Side-chain changes in a nanobody against NblA

The starting design is a nanobody that sits against a mostly helical surface of the phycobilisome degradation protein NblA from Oscillatoriales. All structures here are computed, so read every effect on binding as a prediction rather than a measurement.

Target: MSASHRSSESTIGELTEKILNSRRISRQDQSQLMRLLCGSYVGEREQDLVDKIYQGLHMGLIKVVD

Starting binder: QVQLQESGGGLVQPGGSLRLSCAASGFTVSDYDMSWVRQAPGEGREWVSSIMWDDGTTYYADSVKGRFTIARDNVKNTLYLLMDSLKSDDTAVYYCARVNPRGSSLFSWGQGTQVTVSS

Predicted starting complex, target first:
């Protein structure tokens, strides 16, 4: 994969995929996620990934860690 | 229908303080992750602060940490941003934002309130 895919959308994608794969979201991750979502264009794909994170948190499938 | 209305902005000298309010209707503020976001002329949006729905944990951008405080009042259904030690770099339109758990849009936004810090 080319390094040229490191746009702001790619960064949101990388963070959300890390959270979904690990099933853990740290306090630093929550802060970074808010910063990225509020300050960047968020495509439909990234919105879907964020929805999965919120669903996982609501269902207890993703754990908030320190 | 979801509505967010910001108020409390104005012109203030460096070192001054302001309290921004965001009156919410159509939903309960403590049921959602809520944020303040700002945008200076000719710049992109900058996240300022968030308060998490479940336990009320607060987060701040490094640029405002120690100076700004996010709070919510569940009786008045209102989100606040208490701003102290204001600097010229804080000049922006400040928006209240609700994170939408589902939908076509990730956030619901207010109309914004102008904060101007000038020496």
């Amino acid at each position: 994969m080319s390094a040229s895919h490191r746009s702001s959308e790619s960064t949101i994608g990388e963070l959300t995929e890390k959270i979904l794969n690990s099933r853990r979201i740290s306090r630093q991750d929550q802060s970074q996620l808010m910063r990225l979502l509020c300050g960047s264009y968020v495509g439909e794909r990234e919105q879907d990934l964020v929805d999965k994170i919120y669903q996982g948190l609501h269902m207890g499938l993703i754990k908030v860690v320190d | 229908q979801v509505q967010l209305q910001e108020s409390g902005g104005g012109l203030v000298q460096p070192g001054g303080s302001l309290r921004l309010s965001c009156a919410a209707s159509g939903f309960t503020v403590s049921d959602y992750d809520m944020s303040w976001v700002r945008q200076a002329p000719g710049e992109g949006r900058e996240w300022v602060s968030s308060i998490m729905w479940d336990d009320g944990t607060t987060y701040y951008a490094d640029s405002v940490k120690g100076r700004f405080t996010i709070a919510r009042d569940n009786v008045k259904n209102t989100l606040y941003l208490l701003m102290d030690s204001l600097k010229s770099d804080d000049t922006a339109v400040y928006y209240c934002a609700r994170v939408n758990p589902r939908g076509s849009s990730l956030f619901s936004w207010g109309q914004g309130t102008q904060v101007t810090v000038s020496s």

Numbering is sequential along each chain. The binder's framework residues Val37 and Trp47 cover target Cys38, and Trp47 also reaches Met34 and Arg35. In CDR1, Asp33 hydrogen bonds to target Tyr54. In CDR2, Tyr59 lies across target Arg27, Gln30 and Ser31, hydrogen bonding to Gln30. CDR3 places Val99 against target Met34 and Tyr54, and Leu106 and Phe107 around target Leu37. Each candidate is made from and compared with its parent, the best design so far, and replaces it only by doing better.

The first candidate is Tyr59Ser/Asn100Asp/Arg102Pro. Of the two, the parent is by far the better predicted binder. No reliable complex emerges for the candidate. Binder Asn100 and Arg102 only graze the target, so losing the Tyr59 ring is a plausible cause, though proline could also distort CDR3.

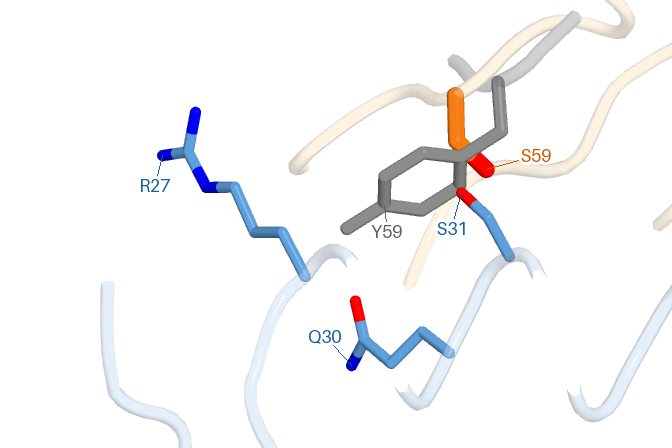
Tyr59Ser beside target Arg27, Gln30 and Ser31, with the old side chain gray, the new one orange and target residues blue. Only one of the repeated predictions is pictured each time, with dashes for its possible hydrogen bonds; the text goes by what most predictions agree on, which may be fewer bonds.

With Asp33Thr/Thr57Ile/Val99Leu, the binder is expected to hold on about as well as the parent. Thr33 gives up the hydrogen bond to target Tyr54, Leu99 keeps Tyr54 but leaves Met34, and position 57 still just brushes target Arg27. Losses and gains may cancel.

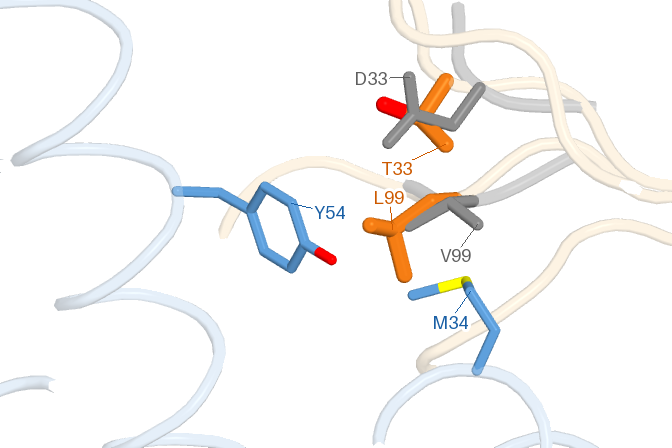
Val99Leu and Asp33Thr with target Met34 and Tyr54.

For Asp54Ser/Leu106Asp, the computed verdict is improved binding, making this the parent. Binder position 54 has no lasting contact either way. Asp106 loses leucine's packing against target Leu37, Val42, Gln47 and Val50, while binder Pro101 settles onto Val50 and Asp51. These contacts do not readily explain the gain.

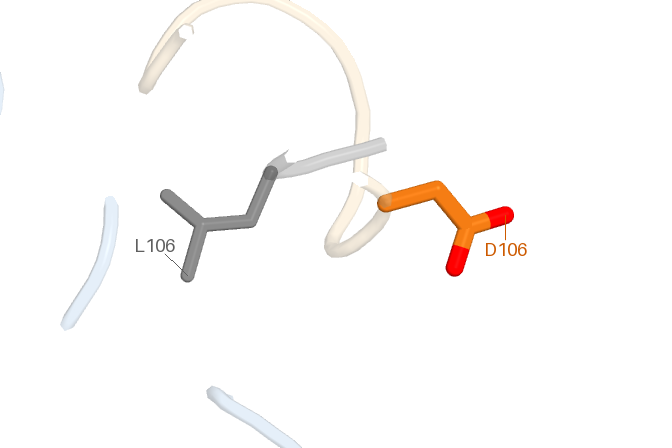
Leu106Asp, with the old binder laid onto the new pose and no target residue near enough to draw.

Given Pro101Phe/Arg102Gly, predicted binding stays about level. Position 101 trades target Val50 and Asp51 for Tyr54 and His58, and the Gly102 backbone hydrogen bonds to target Asp51, apparently an even exchange.

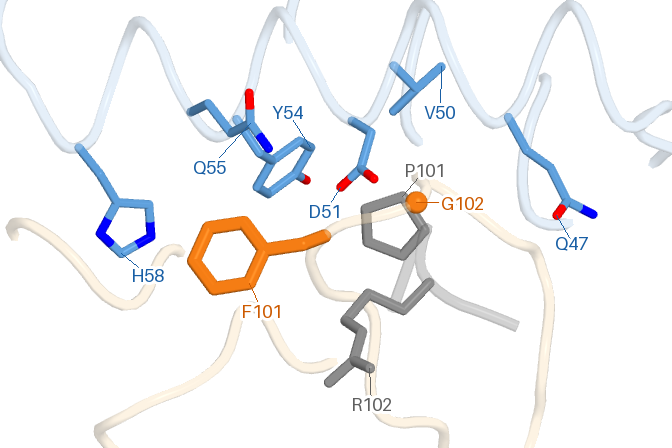
Pro101Phe and Arg102Gly among target Val50, Asp51, Tyr54 and His58.

Between Tyr59Asn/Gly103Asn/Ser105Asn and the parent, the parent is expected to bind better. Asn59 hydrogen bonds to target Gln30 and Ser31 but no longer covers Arg27. Asn105 picks up target Tyr41 and Val42, Asn103 stays marginal, and binder Pro101 loses its packing. New polar contacts may not repay the lost ring surface.

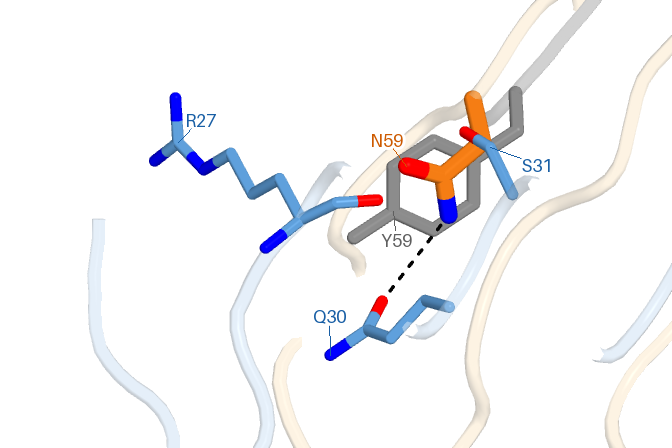
Tyr59Asn with target Arg27, Gln30 and Ser31.

The Asp33Thr/Trp53Asp/Pro101Phe candidate is predicted to bind far less avidly than the parent. Its placement is uncertain. The changes remove both the carboxylate bonded to target Tyr54 and the indole resting on target Leu57 and His58, and either could matter.

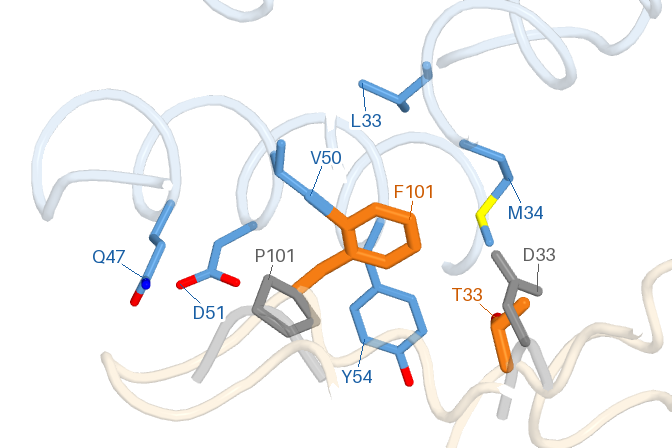
Pro101Phe and Asp33Thr near target Met34, Val50, Asp51 and Tyr54.

For Tyr59Gln alone, the modelled verdict is much worse binding, with no dependable placement. Glutamine can hydrogen bond, so the likely deficit is the fit of the phenol ring over target Arg27, Gln30 and Ser31.

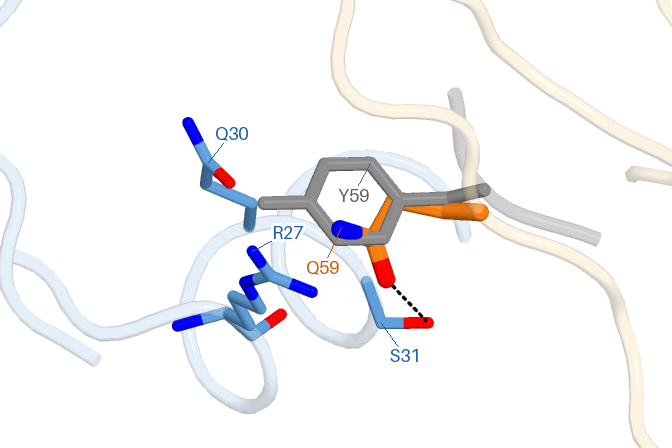
Tyr59Gln with target Arg27, Gln30 and Ser31.

With Asp33Thr/Pro101Ser/Phe107Pro, predicted binding drops sharply, and the complex is unresolved. In the parent, these positions meet target Tyr54, Val50 with Asp51, and Leu37 with Cys38, respectively. Several patches are disturbed together, so no single change takes the blame.

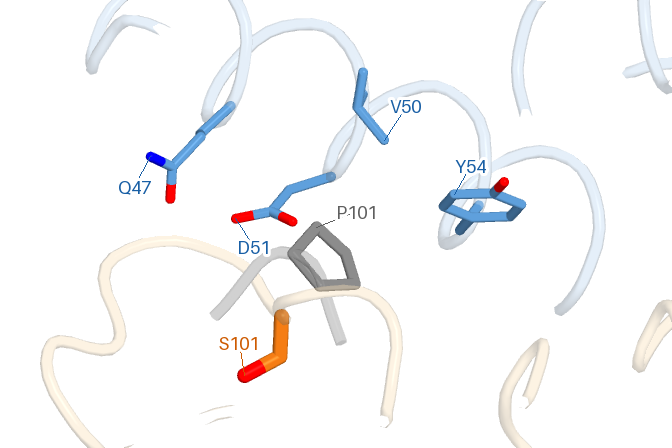
Pro101Ser near target Gln47, Val50, Asp51 and Tyr54.

Set Ser35Gly/Ser104Asn against the parent, and the parent is much the better predicted binder. The candidate finds no convincing fit. Binder Ser35 only skims target Met34 and Cys38, and Ser104 skims Val42, so contacts do not explain this. Glycine might loosen the strand beneath the binding face.

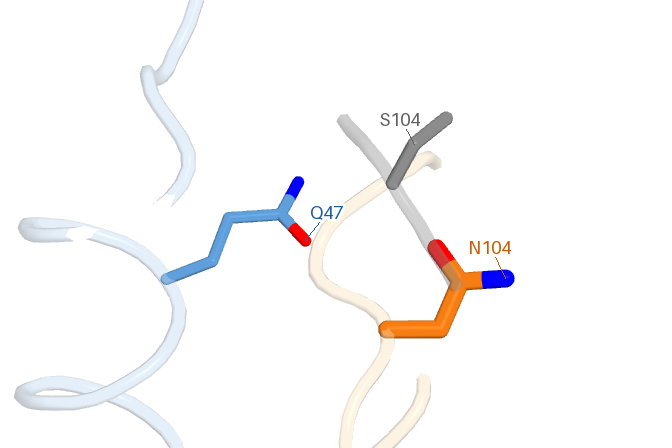
Ser104Asn near target Gln47, with the candidate laid onto the parent's pose.

A binder carrying Val99Leu/Ser105Gly/Phe107His is expected to bind far less avidly, with no trustworthy pose. In the parent, Val99 meets target Met34, Ser105 grazes target Tyr41, and Phe107 covers target Leu37 and Cys38. Polar histidine may suit that last, greasy patch poorly, though its effect is not isolated.

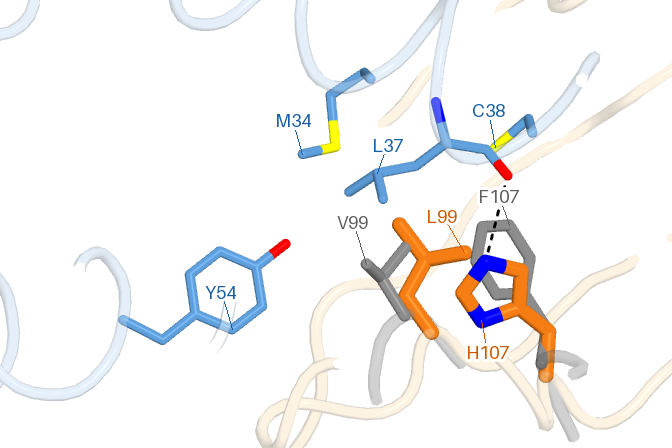
Val99Leu and Phe107His with target Met34, Leu37, Cys38 and Tyr54.

For Trp53Leu/Tyr59Glu, the computed verdict is far worse binding, and no clear arrangement forms. Two aromatic contacts go at once, one on target Leu57 and His58, the other around target Gln30. Any attraction between glutamate and target Arg27 apparently cannot compensate.

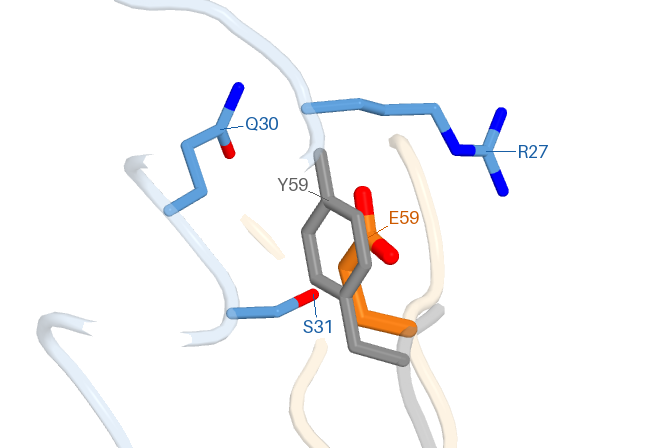
Tyr59Glu beside target Arg27, Gln30 and Ser31.

Given Val99Lys alone, predicted binding falls steeply, leaving the binder's position in doubt. Valine rests against target Met34, and burying a long, charged side chain beside that hydrophobic residue is probably costly.

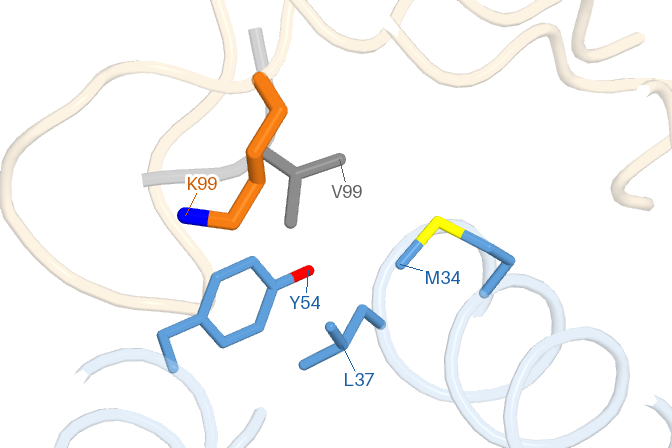
Val99Lys with target Met34, Leu37 and Tyr54.

Between Asp33Thr/Pro101Phe/Ser105Gly and the parent, the parent is the better modelled binder by a wide margin. The candidate cannot be placed reliably. Thr33 and Phe101 each appear in a level candidate, but together they may weaken the hold on target Tyr54, Val50 and Asp51 too much. Gly105 could also slacken CDR3.

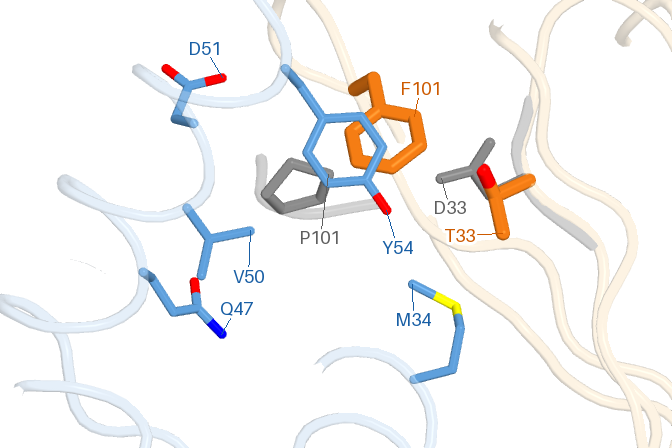
Pro101Phe and Asp33Thr near target Val50, Asp51 and Tyr54, with the candidate laid onto the parent's pose.

With Arg102Tyr/Ser104Gln/Asp106Leu, the binder is expected to bind more avidly, and it becomes the parent. Where Arg102 hardly reaches target Gln47, Tyr102 lies against target Asp51 and Gln55. The restored Leu106 covers target Leu37 and Val42, while Gln104 has no lasting contact. Binder Thr57 gains a hydrogen bond to target Arg27, and Pro101 loses its packing. The added aromatic and hydrophobic surface plausibly helps, but the credit cannot be divided.

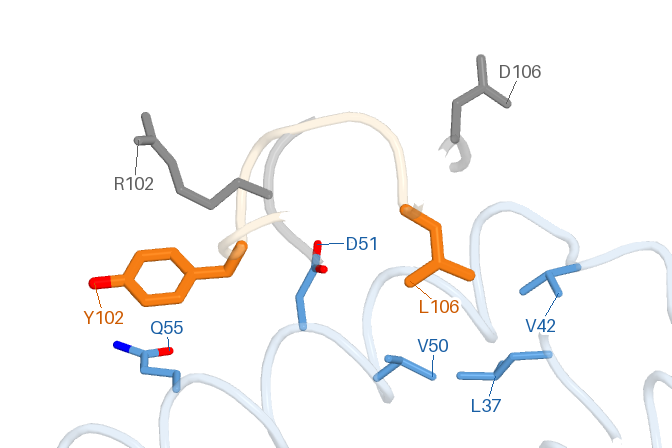
Arg102Tyr and Asp106Leu with target Leu37, Val42, Asp51 and Gln55, the old binder laid onto the new pose.

For Met52Thr/Tyr102Gly, the predicted verdict is worse binding. Thr52 loses methionine's contact with target Gln30 and Met34, and Gly102 swaps ring packing on target Asp51 and Gln55 for a backbone hydrogen bond to Asp51. The smaller residues probably cover too little surface.

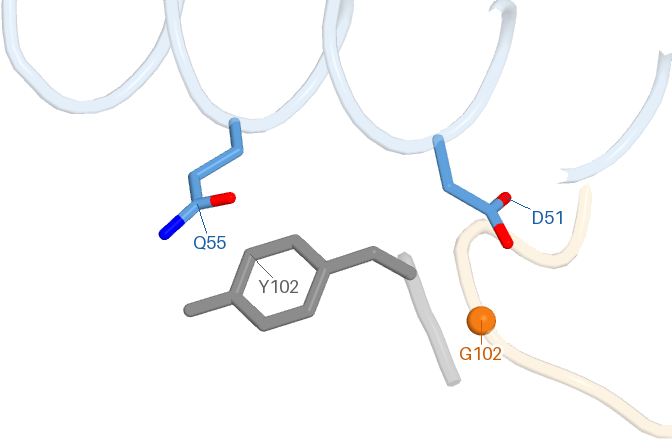
Tyr102Gly beside target Asp51 and Gln55.

Given Asp33Ile/Trp53Pro/Tyr102Gly, computed binding drops a long way, with no credible complex. Isoleucine's side chain cannot hydrogen bond to target Tyr54, and the ring over target Asp51 and Gln55 is gone. Binder Trp53 has no persistent contact in this parent, but proline could reshape CDR2.

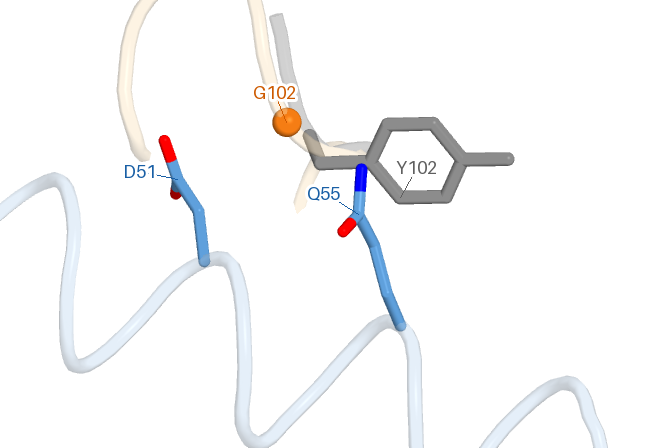
Tyr102Gly with target Asp51 and Gln55.

Of Met52Ile/Tyr59Trp and the parent, the parent is predicted to bind far better. The candidate's orientation is unsettled. Both original residues touch target Gln30, so a branched isoleucine and a bulkier indole may crowd one site despite their similar chemistry to the originals.

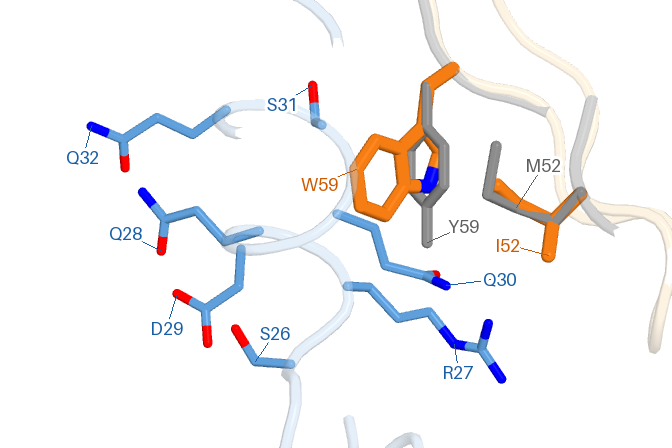
Tyr59Trp and Met52Ile near target Arg27, Gln30 and Ser31, with the candidate laid onto the parent's pose.

The Asp33Glu/Ser50Gly/Tyr102Ala candidate is expected to bind less avidly than the parent. Glu33 keeps the hydrogen bond to target Tyr54, but binder positions 50 and 52 both lose target Met34, and Ala102 holds target Asp51 without reaching Gln55. Thinner packing is a likely cause, along with the lost bond from Thr57 to target Arg27.

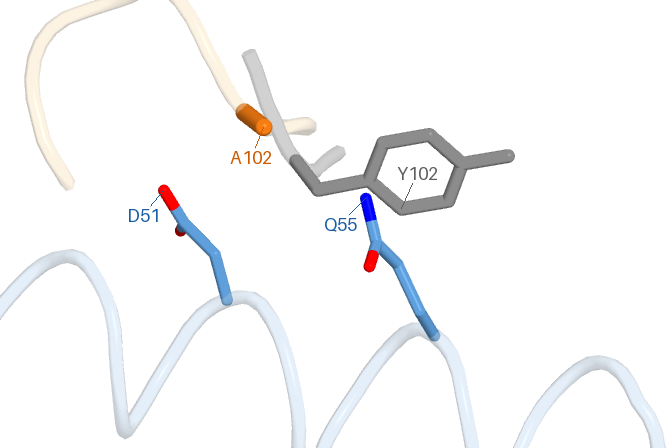
Tyr102Ala beside target Asp51 and Gln55.

For Val99Leu alone, the modelled verdict is improved binding, and the change is carried forward. Leu99 stays on target Tyr54 and leaves Met34, while binder Leu106 gains target Gln47. Leucine may fill the space better, although the contacts show no obvious reason.

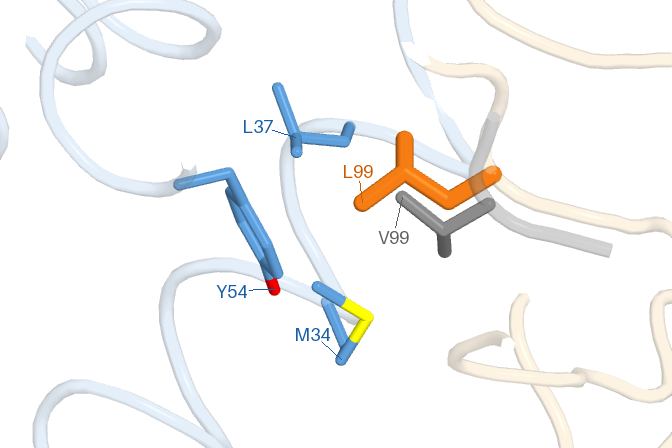
Val99Leu with target Met34, Leu37 and Tyr54.

The best design overall thus differs from the start by Asp54Ser/Val99Leu/Arg102Tyr/Ser104Gln. It is predicted to bind far better than the start, with moderate confidence in its interface.

Final binder: QVQLQESGGGLVQPGGSLRLSCAASGFTVSDYDMSWVRQAPGEGREWVSSIMWSDGTTYYADSVKGRFTIARDNVKNTLYLLMDSLKSDDTAVYYCARLNPYGQSLFSWGQGTQVTVSS

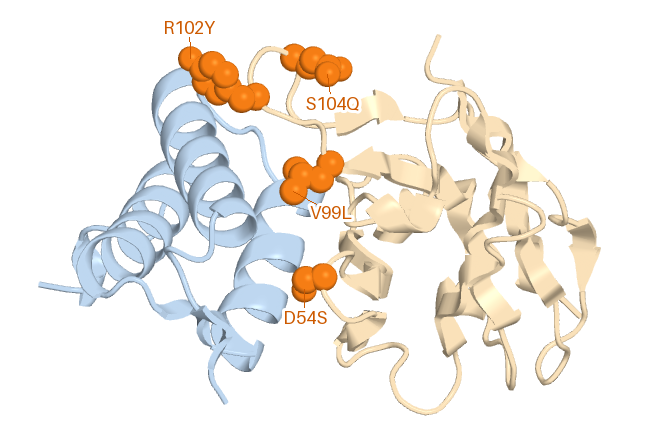
The final complex, with the target pale blue, the binder pale orange and side chains differing from the start as orange spheres.

The predictions favor a hydrophobic centre over target Met34, Leu37 and Cys38, supplied by binder Val37, Trp47, Met52, Leu106 and Phe107, with Ser50 alongside. Leu106 is less certain than it looks, since candidates removing and restoring it both improve. Target Tyr54 is best served by leucine at binder position 99 and a hydrogen-bonding carboxylate at 33, and target Asp51 by a tyrosine ring at 102. At the other edge, the models favor tyrosine at 59 across target Arg27, Gln30 and Ser31, with binder Asp55 forming a salt bridge and Thr57 a hydrogen bond to Arg27. They argue most directly against replacing Tyr59 or putting lysine at 99. From combined changes only, they also discourage shrinking Met52 or Tyr102, replacing Phe107, and placing glycine at 35 or 50.